# Minibinder variants against a MerR family transcriptional regulator

The target is a MerR family transcriptional regulator from Actinomycetes.

Target sequence: MRIGELSRRTGVPVPTIKYYIREGLLPAGQLTSPNQASYDEAHERRLRLIRALLDVGGLKVAAIAEVLTAVDKPGTSVHKVLGVATELIVPTYADVEPDAALDAARKEVRDLIARRGWLTDDDSPAGEALAMALAALNRAGHGAFAEVLDAYADAAEQIARADLAYVARLAGLDDLVESAVVGTVLGDSLIASLRRLAQADGSARVYENDEAGADDVAGADDETPGDKARADGKSRGGLKARAGRGTSANDKTPG

Starting binder sequence: SLSPEEMSLLFRIASILTFLLAVLRVYLKKLEDEGASEEEIQETRDFIEEIKKGIKILFFIIKAN

Computed backbone of the complex, before any changes:
């Protein structure tokens, strides 16, 4: 297809497509004449991926360029991916001030990993991120929020099982790298959106049960994990005043 | 010390590498089960070790800041 049709199919302006080609995000088209290039479905898929990473993932063009470079060159050294991190480390490693809240949170993370039997390093970026979040909650006076850690770990294990099952169906190393980027960036957005929907559904069910009050104890129901349906959360009058949002609460699933 | 934006970028790179490691472990298992060539299996193992080193470097940088 010509660049105009590629632009129409993807919704990406021709000048933007040309910019992506100049920056190495998108391969050049195959010349069919001195001033005419041909593009294929791989170009269309690549453009859709670039737009998804920008629009949903919130990645900047430079970060997308590095991600796509890793995808396009099988066996690309991890040193190229870390090159961005190295360039960002202009400040020296200053003396790290002792932080008792962070040290306590690091211990909580180690204890969580140990009691769940997770086969992971205690010393990891993900572990440090969790410790930093727990320390921040504690400083904000919400240290009791950490009581949800095991419930959140249960949910995280379910999400990870789904991720690995999907990945097991993929073919080829290039698909694996692209999937890791997509799964990390867009998967995080997907989980955050699902969490908001589930919170809205759960609160609507509590409010509806309070109005019905005569029949039963709210939250006594125990539903199986395999019977999950968002549409079955449609309440018959839970909205008293509009909150200004278009999405309803999601079903609270006991498992 | 690093800016909040720089720390956010390091955590994002680390998250991508962490999931890539999980993907490569699943792929290595598939190659072993299918009886792929020893060369292909070893290439995948070597890539896994490179990713693990990168994750460890990012951890030390993040922890130090």

All structures and binding outcomes here are computed predictions, not measurements.

## V23I and K63R

Binder Val23, in helix 1, rests against target Val167 and Leu176, while binder Lys63, in helix 2, lies against target Arg106. With V23I and K63R, predicted binding is improved, and this mutant becomes the running best.

Ile23 extends its reach to target Ser179 and Ala180. Arg63 stays near the like charge of target Arg106 but forms salt bridges with target Asp123 and Glu128. Either the longer reach or the charge pairing could explain the gain.

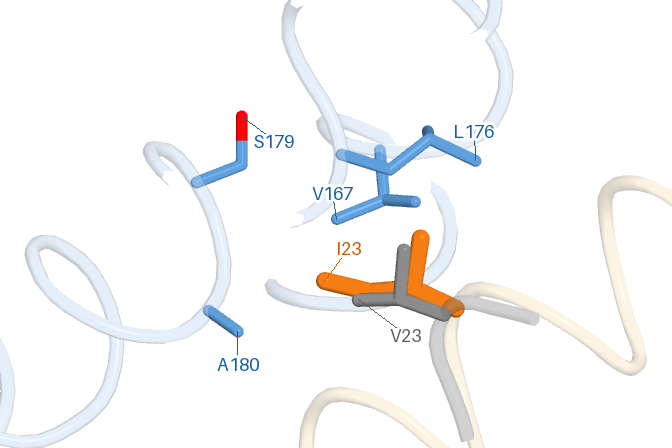
V23I, with the old side chain in gray, the new one in orange, and target Val167, Leu176, Ser179 and Ala180 in blue. Here and below, any dashes link polar atoms that lie close in one sampled model; only those that persist from model to model count as bonds in the text.

## L9I

L9I changes the branching of a helix 1 leucine that touches target Ala63. Predicted binding is essentially unchanged, and the running best keeps Leu9. Ile9 finds no lasting partner, and binder Arg63 loses its salt bridge to target Glu128, which suggests that neither contact is essential.

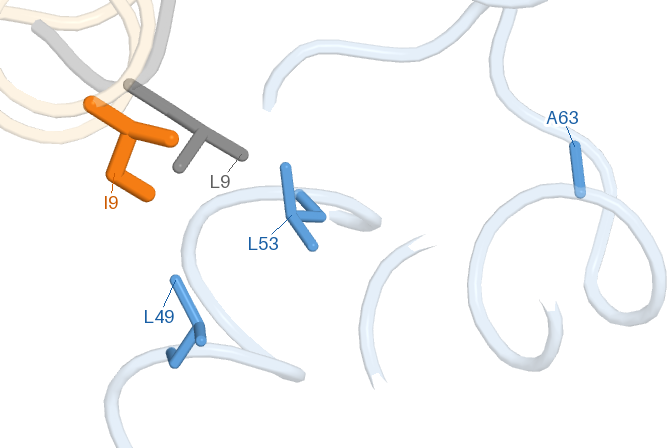
L9I beside target Leu49, Leu53 and Ala63.

## E6F and I16Q

Both replacements fall in helix 1, where binder Glu6 only grazes target Leu88 and binder Ile16 sits among target Val67, Ala180, Val181 and Thr184. The mutant is predicted to bind worse and is set aside.

Its placement on the target is too uncertain to describe new contacts. A polar amide probably suits the largely nonpolar surroundings of position 16 poorly, although E6F may also contribute.

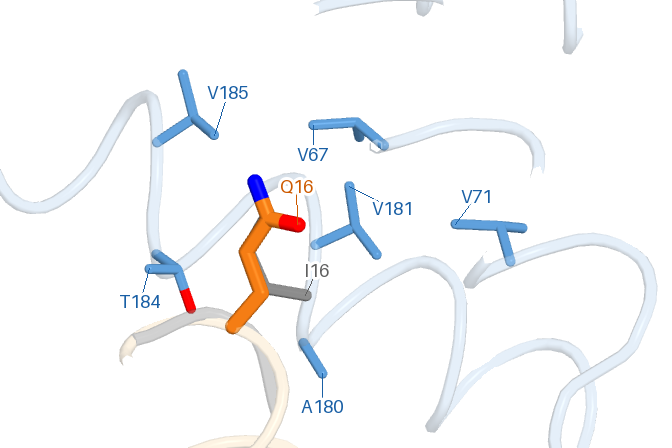
I16Q among target Val67, Val71, Ala180, Val181 and Thr184.

## I16S and F47A

This mutant shortens binder Ile16, in its cluster around target Val67 and Val181, and binder Phe47, which meets target Pro74 from helix 2. Predicted affinity is lower, so neither replacement is kept.

Ser16 retains only target Val181, and Ala47 has no persistent contact. Lost hydrophobic packing is the likely cost, though it cannot be divided between the sites.

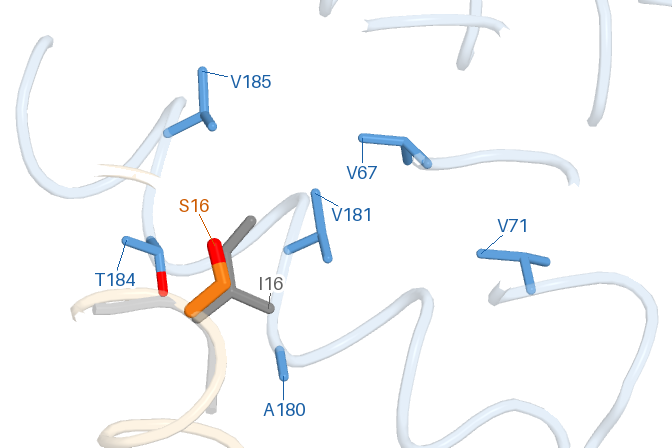
I16S with target Val67, Ala180, Val181 and Thr184.

## F47Y and F59I

In helix 2, F47Y adds a hydroxyl to the ring beside target Pro74, and F59I replaces a ring lying along target Asp123, Ser124, Pro125 and Glu128. Predicted binding stays about level, and the running best stands.

Both new side chains keep those partners, although nearby contacts shift, with binder Ile62 leaving target Pro125, for example. Position 59 seems not to require an aromatic ring.

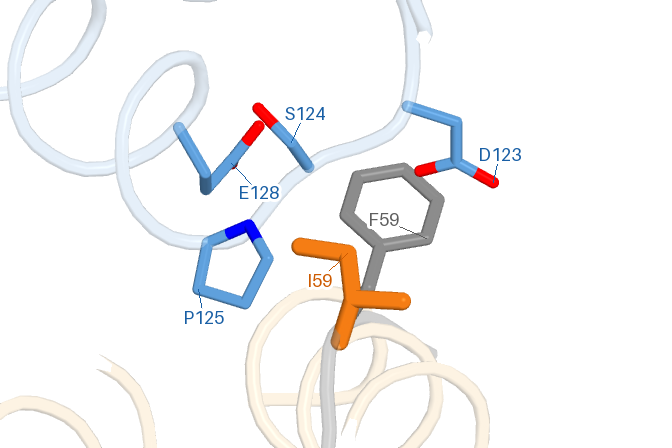
F59I alongside target Asp123, Ser124, Pro125 and Glu128.

## R12L

Binder Arg12, in helix 1, leans on Leu59 in a target loop. Replacing it with leucine makes predicted binding much stronger, and R12L joins the running best.

Leu12 keeps target Leu59 and adds target Val67. These aliphatic partners offer nothing to a charge, so leucine probably supplies a better fit while avoiding the cost of drawing arginine out of water.

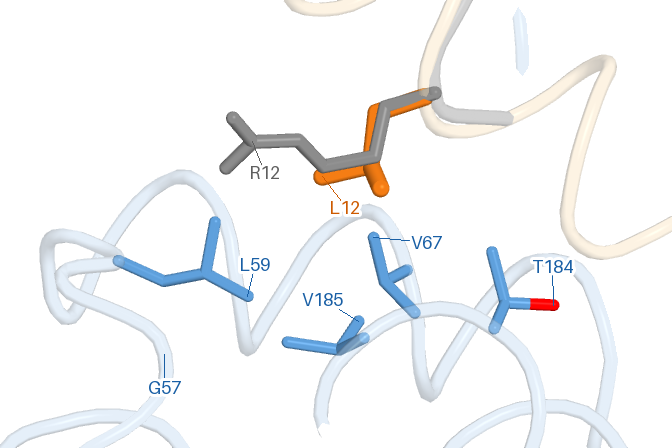
R12L with target Gly57, Leu59, Val67, Thr184 and Val185.

## K56N

K56N removes the charge of a helix 2 lysine that forms a salt bridge with target Asp121. Predicted affinity hardly moves, and Lys56 stays. Asn56 makes no regular contact with the target. The bridge apparently adds little, as is common when water competes for both charges.

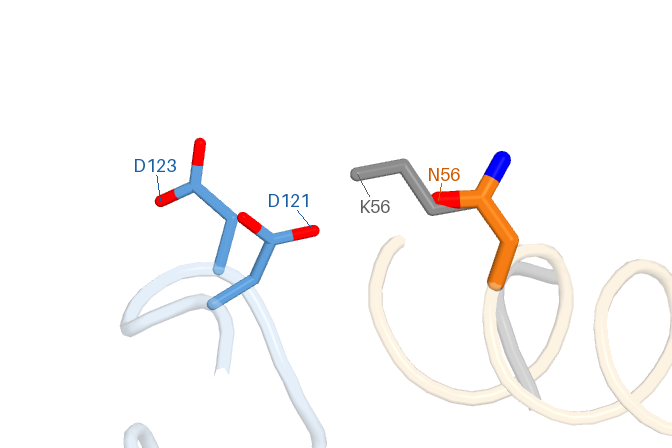
K56N near target Asp121 and Asp123.

## I57F and R63G

These helix 2 replacements alter binder Ile57, which brushes target His79, and binder Arg63, which lies beside target Arg106 and pairs with target Asp123 and Glu128. Predicted binding is sharply reduced, and both are dropped.

Phe57 reaches target Leu82, while Gly63 loses the salt bridges and scarcely meets target Arg106. Lost charge pairing and glycine's tendency to loosen helices are plausible causes, but the added bulk at position 57 could share the blame.

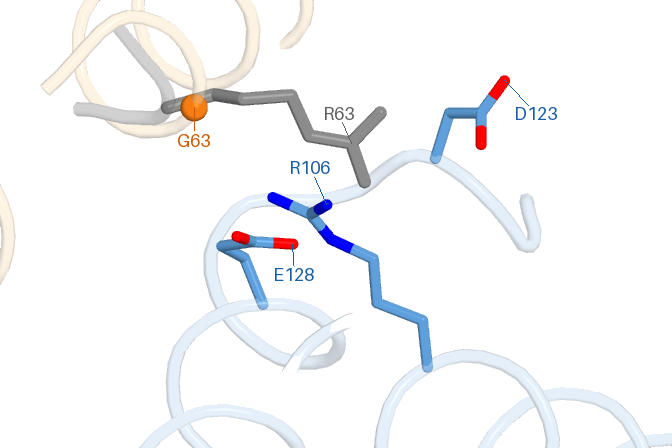
R63G with target Arg106, Asp123 and Glu128.

## F60Y

Binder Phe60, in helix 2, has no consistent target partner. The F60Y mutant is predicted to bind about as well as the running best and is not adopted. Tyr60 is equally unengaged, so its hydroxyl presumably has little to act on.

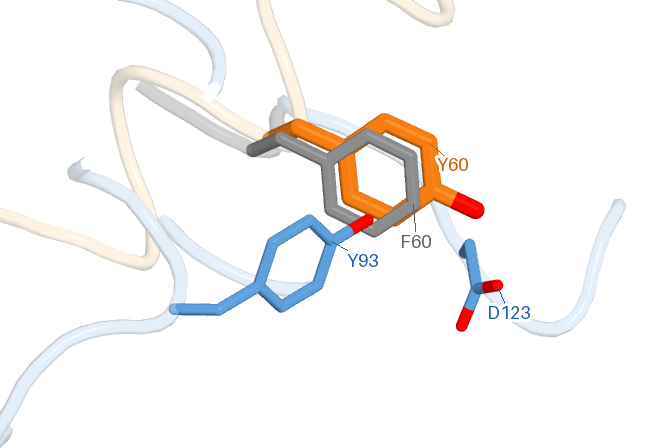
F60Y with target Tyr93 and Asp123.

## L12A and L58F

L12A trims the binder leucine touching target Leu59 and Val67, and L58F enlarges a helix 2 leucine touching target Leu82. The pair is computed to be unfavorable, and both leucines remain.

Ala12 no longer holds a target contact, while Phe58 moves to target Val81. Alanine is probably too short for the patch that Leu12 covers, although the effect of L58F is not isolated.

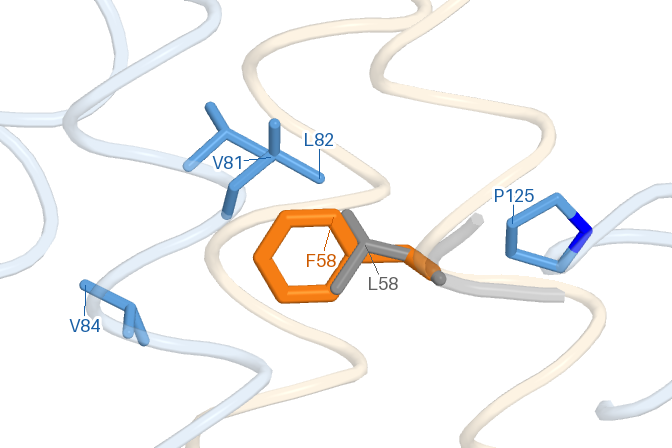
L58F beside target Val81, Leu82, Val84 and Pro125.

## L20R

Binder Leu20 faces target Leu176 and Ala180 from helix 1. With arginine here, predicted binding is weaker, and the replacement is discarded.

Arg20 keeps target Ala180, leaves target Leu176 and meets target Val71, hydrogen bonding to its backbone. Binder Tyr27 also loses target Leu176. The new hydrogen bond likely fails to repay the cost of placing a charge among nonpolar groups.

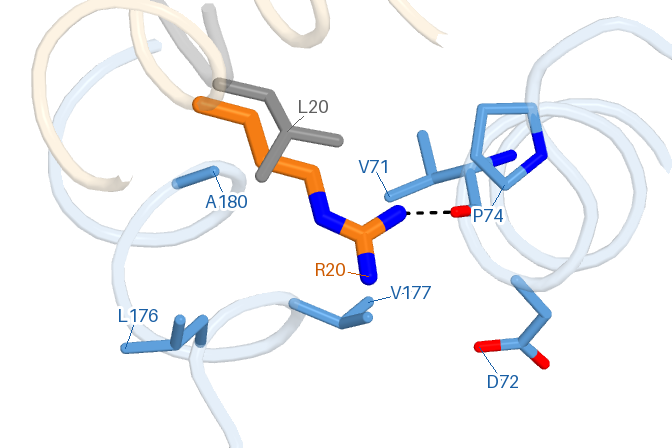
L20R with target Val71, Leu176, Val177 and Ala180.

## F19A

F19A removes a helix 1 ring that spans target Asp163, Val167, Ala180 and Gly183. Predicted affinity is far lower, so the running best keeps Phe19.

Ala19 reaches only target Ala180. The target's small alanine and glycine probably leave room for a broad side chain, and a methyl group cannot fill it.

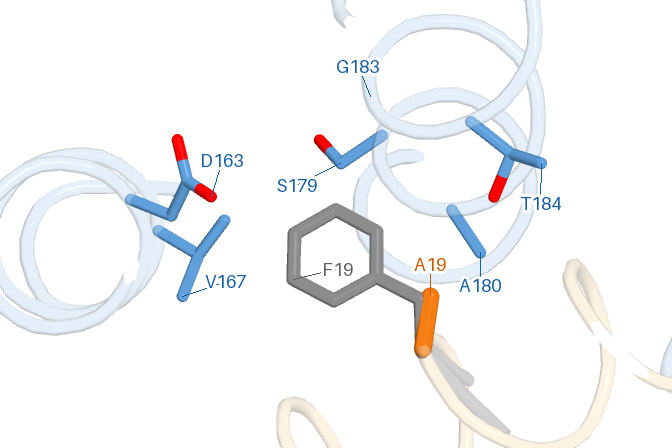
F19A among target Asp163, Val167, Ala180 and Gly183.

## F19K and Y27M

Lysine replaces the same binder ring, beside target Asp163 and Val167, while methionine replaces binder Tyr27, which meets target Leu176 farther along helix 1. This mutant is predicted to bind worse and is not carried forward.

Lys19 forms a salt bridge with target Asp163 and keeps target Ala180 and Gly183, but loses Val167. Met27 touches target Leu173 and Leu176. The bridge may be a poor substitute for the ring's surface, though Y27M could also matter.

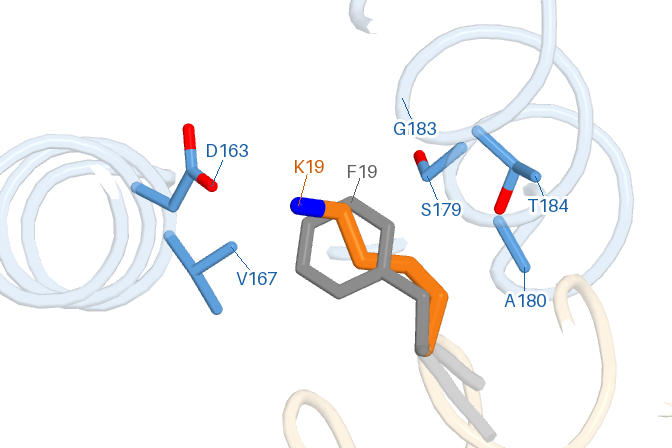
F19K with target Asp163, Val167, Ala180 and Gly183.

## F19Y and I51T

F19Y adds a hydroxyl to the binder ring over target Asp163, Val167, Ala180 and Gly183. I51T puts a smaller, polar residue where helix 2 skims target Val78. Predicted affinity is higher, and both replacements enter the running best.

Tyr19 keeps the same partners, and Thr51 lightly touches target Pro74. Nearby, binder Glu50 gains hydrogen bonding to the backbone of target Gly75, including through its own backbone, and binder Lys53 also meets that glycine. A closer fit against this target loop may explain the gain, but this mutant alone cannot assign credit.

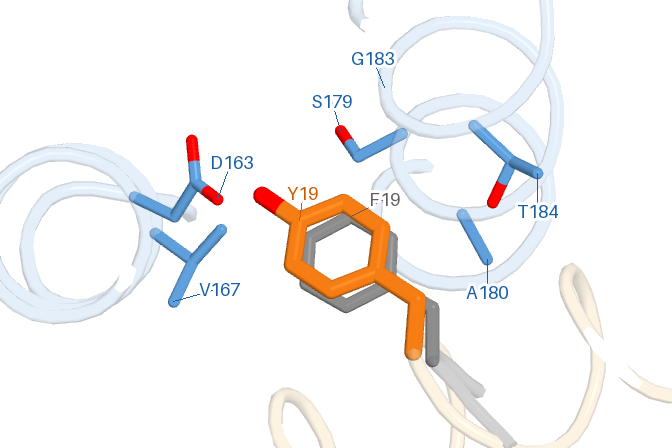
F19Y beside target Asp163, Val167, Ala180 and Gly183.

## Y19F

Y19F takes the hydroxyl off the ring beside target Asp163 and Val167 while leaving binder Thr51 in place. Predicted binding is about the same, so the running best retains Tyr19.

Phe19 makes the same contacts as tyrosine. The ring therefore seems to matter more than the hydroxyl, which points to I51T as the likelier source of the preceding gain.

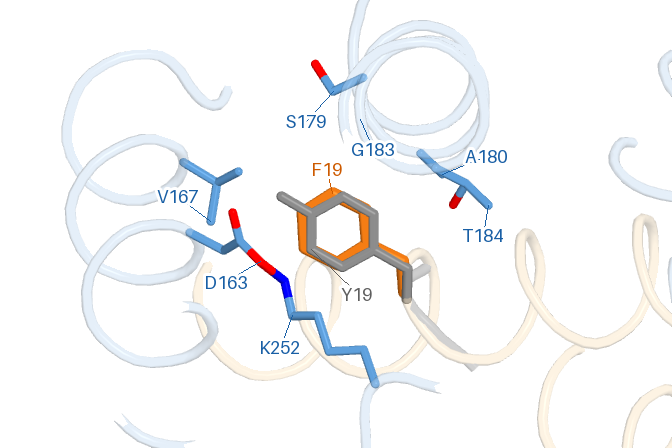
Y19F with target Asp163, Val167, Ala180 and Gly183.

## L9S and F11R

In helix 1 of the running best, Leu9 contacts target Ala63 and Glu66, and Phe11 lies against target Ala129 and Met132. With L9S and F11R together, predicted binding is reduced, and neither is kept.

Ser9 hydrogen bonds to target Glu66, while Arg11 makes only glancing contact with target Met132. Binder Arg63 also loses its salt bridge to target Glu128. Trading a ring for a charge on a nonpolar patch is a likely cost, though L9S may contribute.

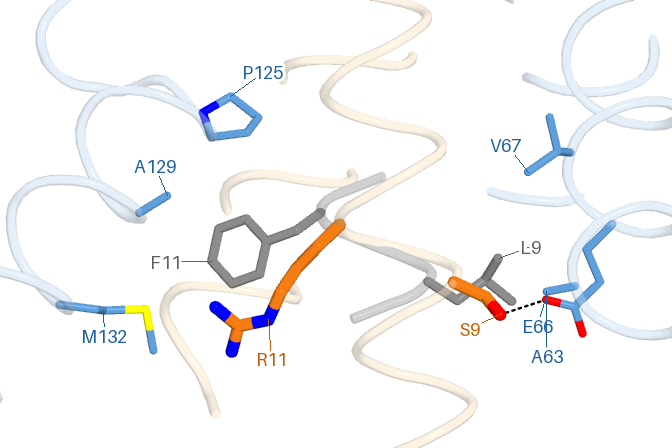
L9S and F11R with target Ala63, Glu66, Ala129 and Met132.

## I23Q

I23Q introduces an amide where binder Ile23 meets target Val167, Leu176, Ser179 and Ala180. There is no clear change in predicted binding, and Ile23 stays.

Gln23 still lies against target Val167 and Leu176, gives up Ala180 and hydrogen bonds to target Ser179. Binder Tyr27 gains a hydrogen bond to the backbone of target Gly172. Polarity is probably tolerated because the amide finds a partner while much of the packing survives.

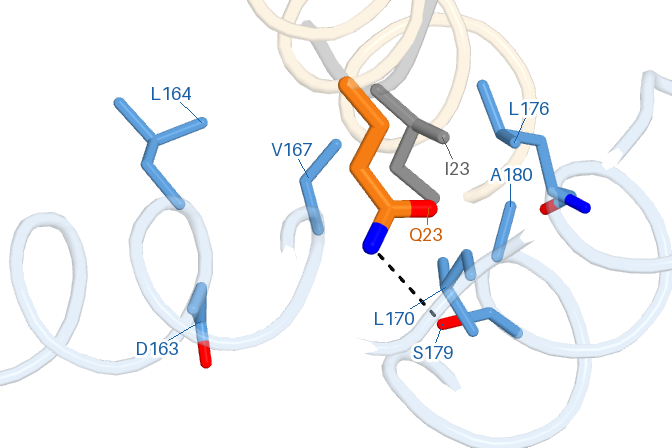
I23Q among target Val167, Leu176, Ser179 and Ala180.

## L12Y

L12Y places an aromatic ring where binder Leu12 touches target Leu59 and Val67. The replacement is computed to be strongly unfavorable and is not retained.

Tyr12 holds only target Leu59. Binder Ile13 also loses target Val67 and Ala70, and binder Leu17 loses target Val71. The rigid, bulky ring may push this stretch of helix 1 away from the target.

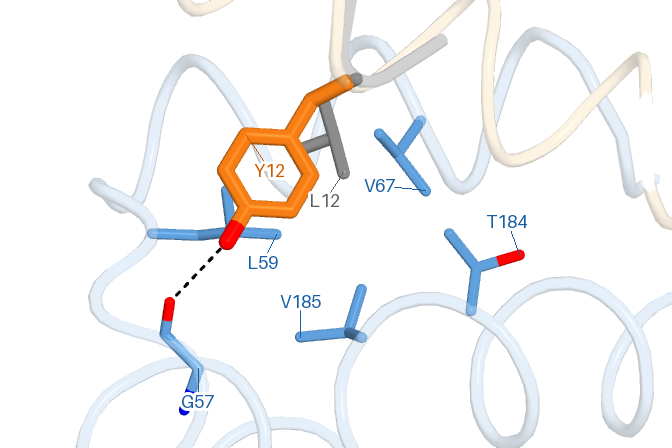
L12Y beside target Gly57, Leu59, Val67, Thr184 and Val185.

## The overall best design

The best design carries R12L, F19Y, V23I, I51T and K63R. It is predicted to bind far better than the starting binder, and its interface is modelled with confidence.

Final binder sequence: SLSPEEMSLLFLIASILTYLLAILRVYLKKLEDEGASEEEIQETRDFIEETKKGIKILFFIIRAN

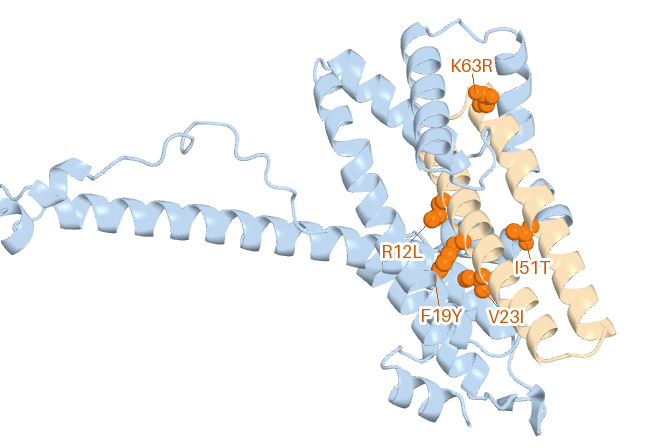
The whole final complex, with the target in pale blue, the binder in pale orange and the side chains that differ from the start as orange spheres.

## What this target wants from a binder

The predictions favor a largely hydrophobic face on binder helix 1. Position 12 does best with leucine against target Leu59 and Val67. Position 19 wants an aromatic ring, phenylalanine or tyrosine, over target Val167, Ala180 and Gly183, and position 20 prefers leucine to arginine beside target Ala180. Paired replacements also support keeping binder Ile16 and Phe11, with less certainty. Position 23 accepts isoleucine or glutamine, both of which reach target Ser179.

On helix 2, the favored combination has threonine at position 51, near the target's Pro74 and Gly75 loop, and arginine at position 63, beside target Asp123 and Glu128. Both arrive with other replacements, so their support is indirect. Binder positions 47 and 59 tolerate the tyrosine and isoleucine tried together, and positions 56 and 60 also appear permissive.

The predictions argue against positive charge or sharply shortened side chains at the nonpolar sites of helix 1, against tyrosine at position 12 and, more tentatively, against glycine at position 63. A new hydrogen bond or salt bridge is not by itself a reason to give up well-fitted hydrophobic packing.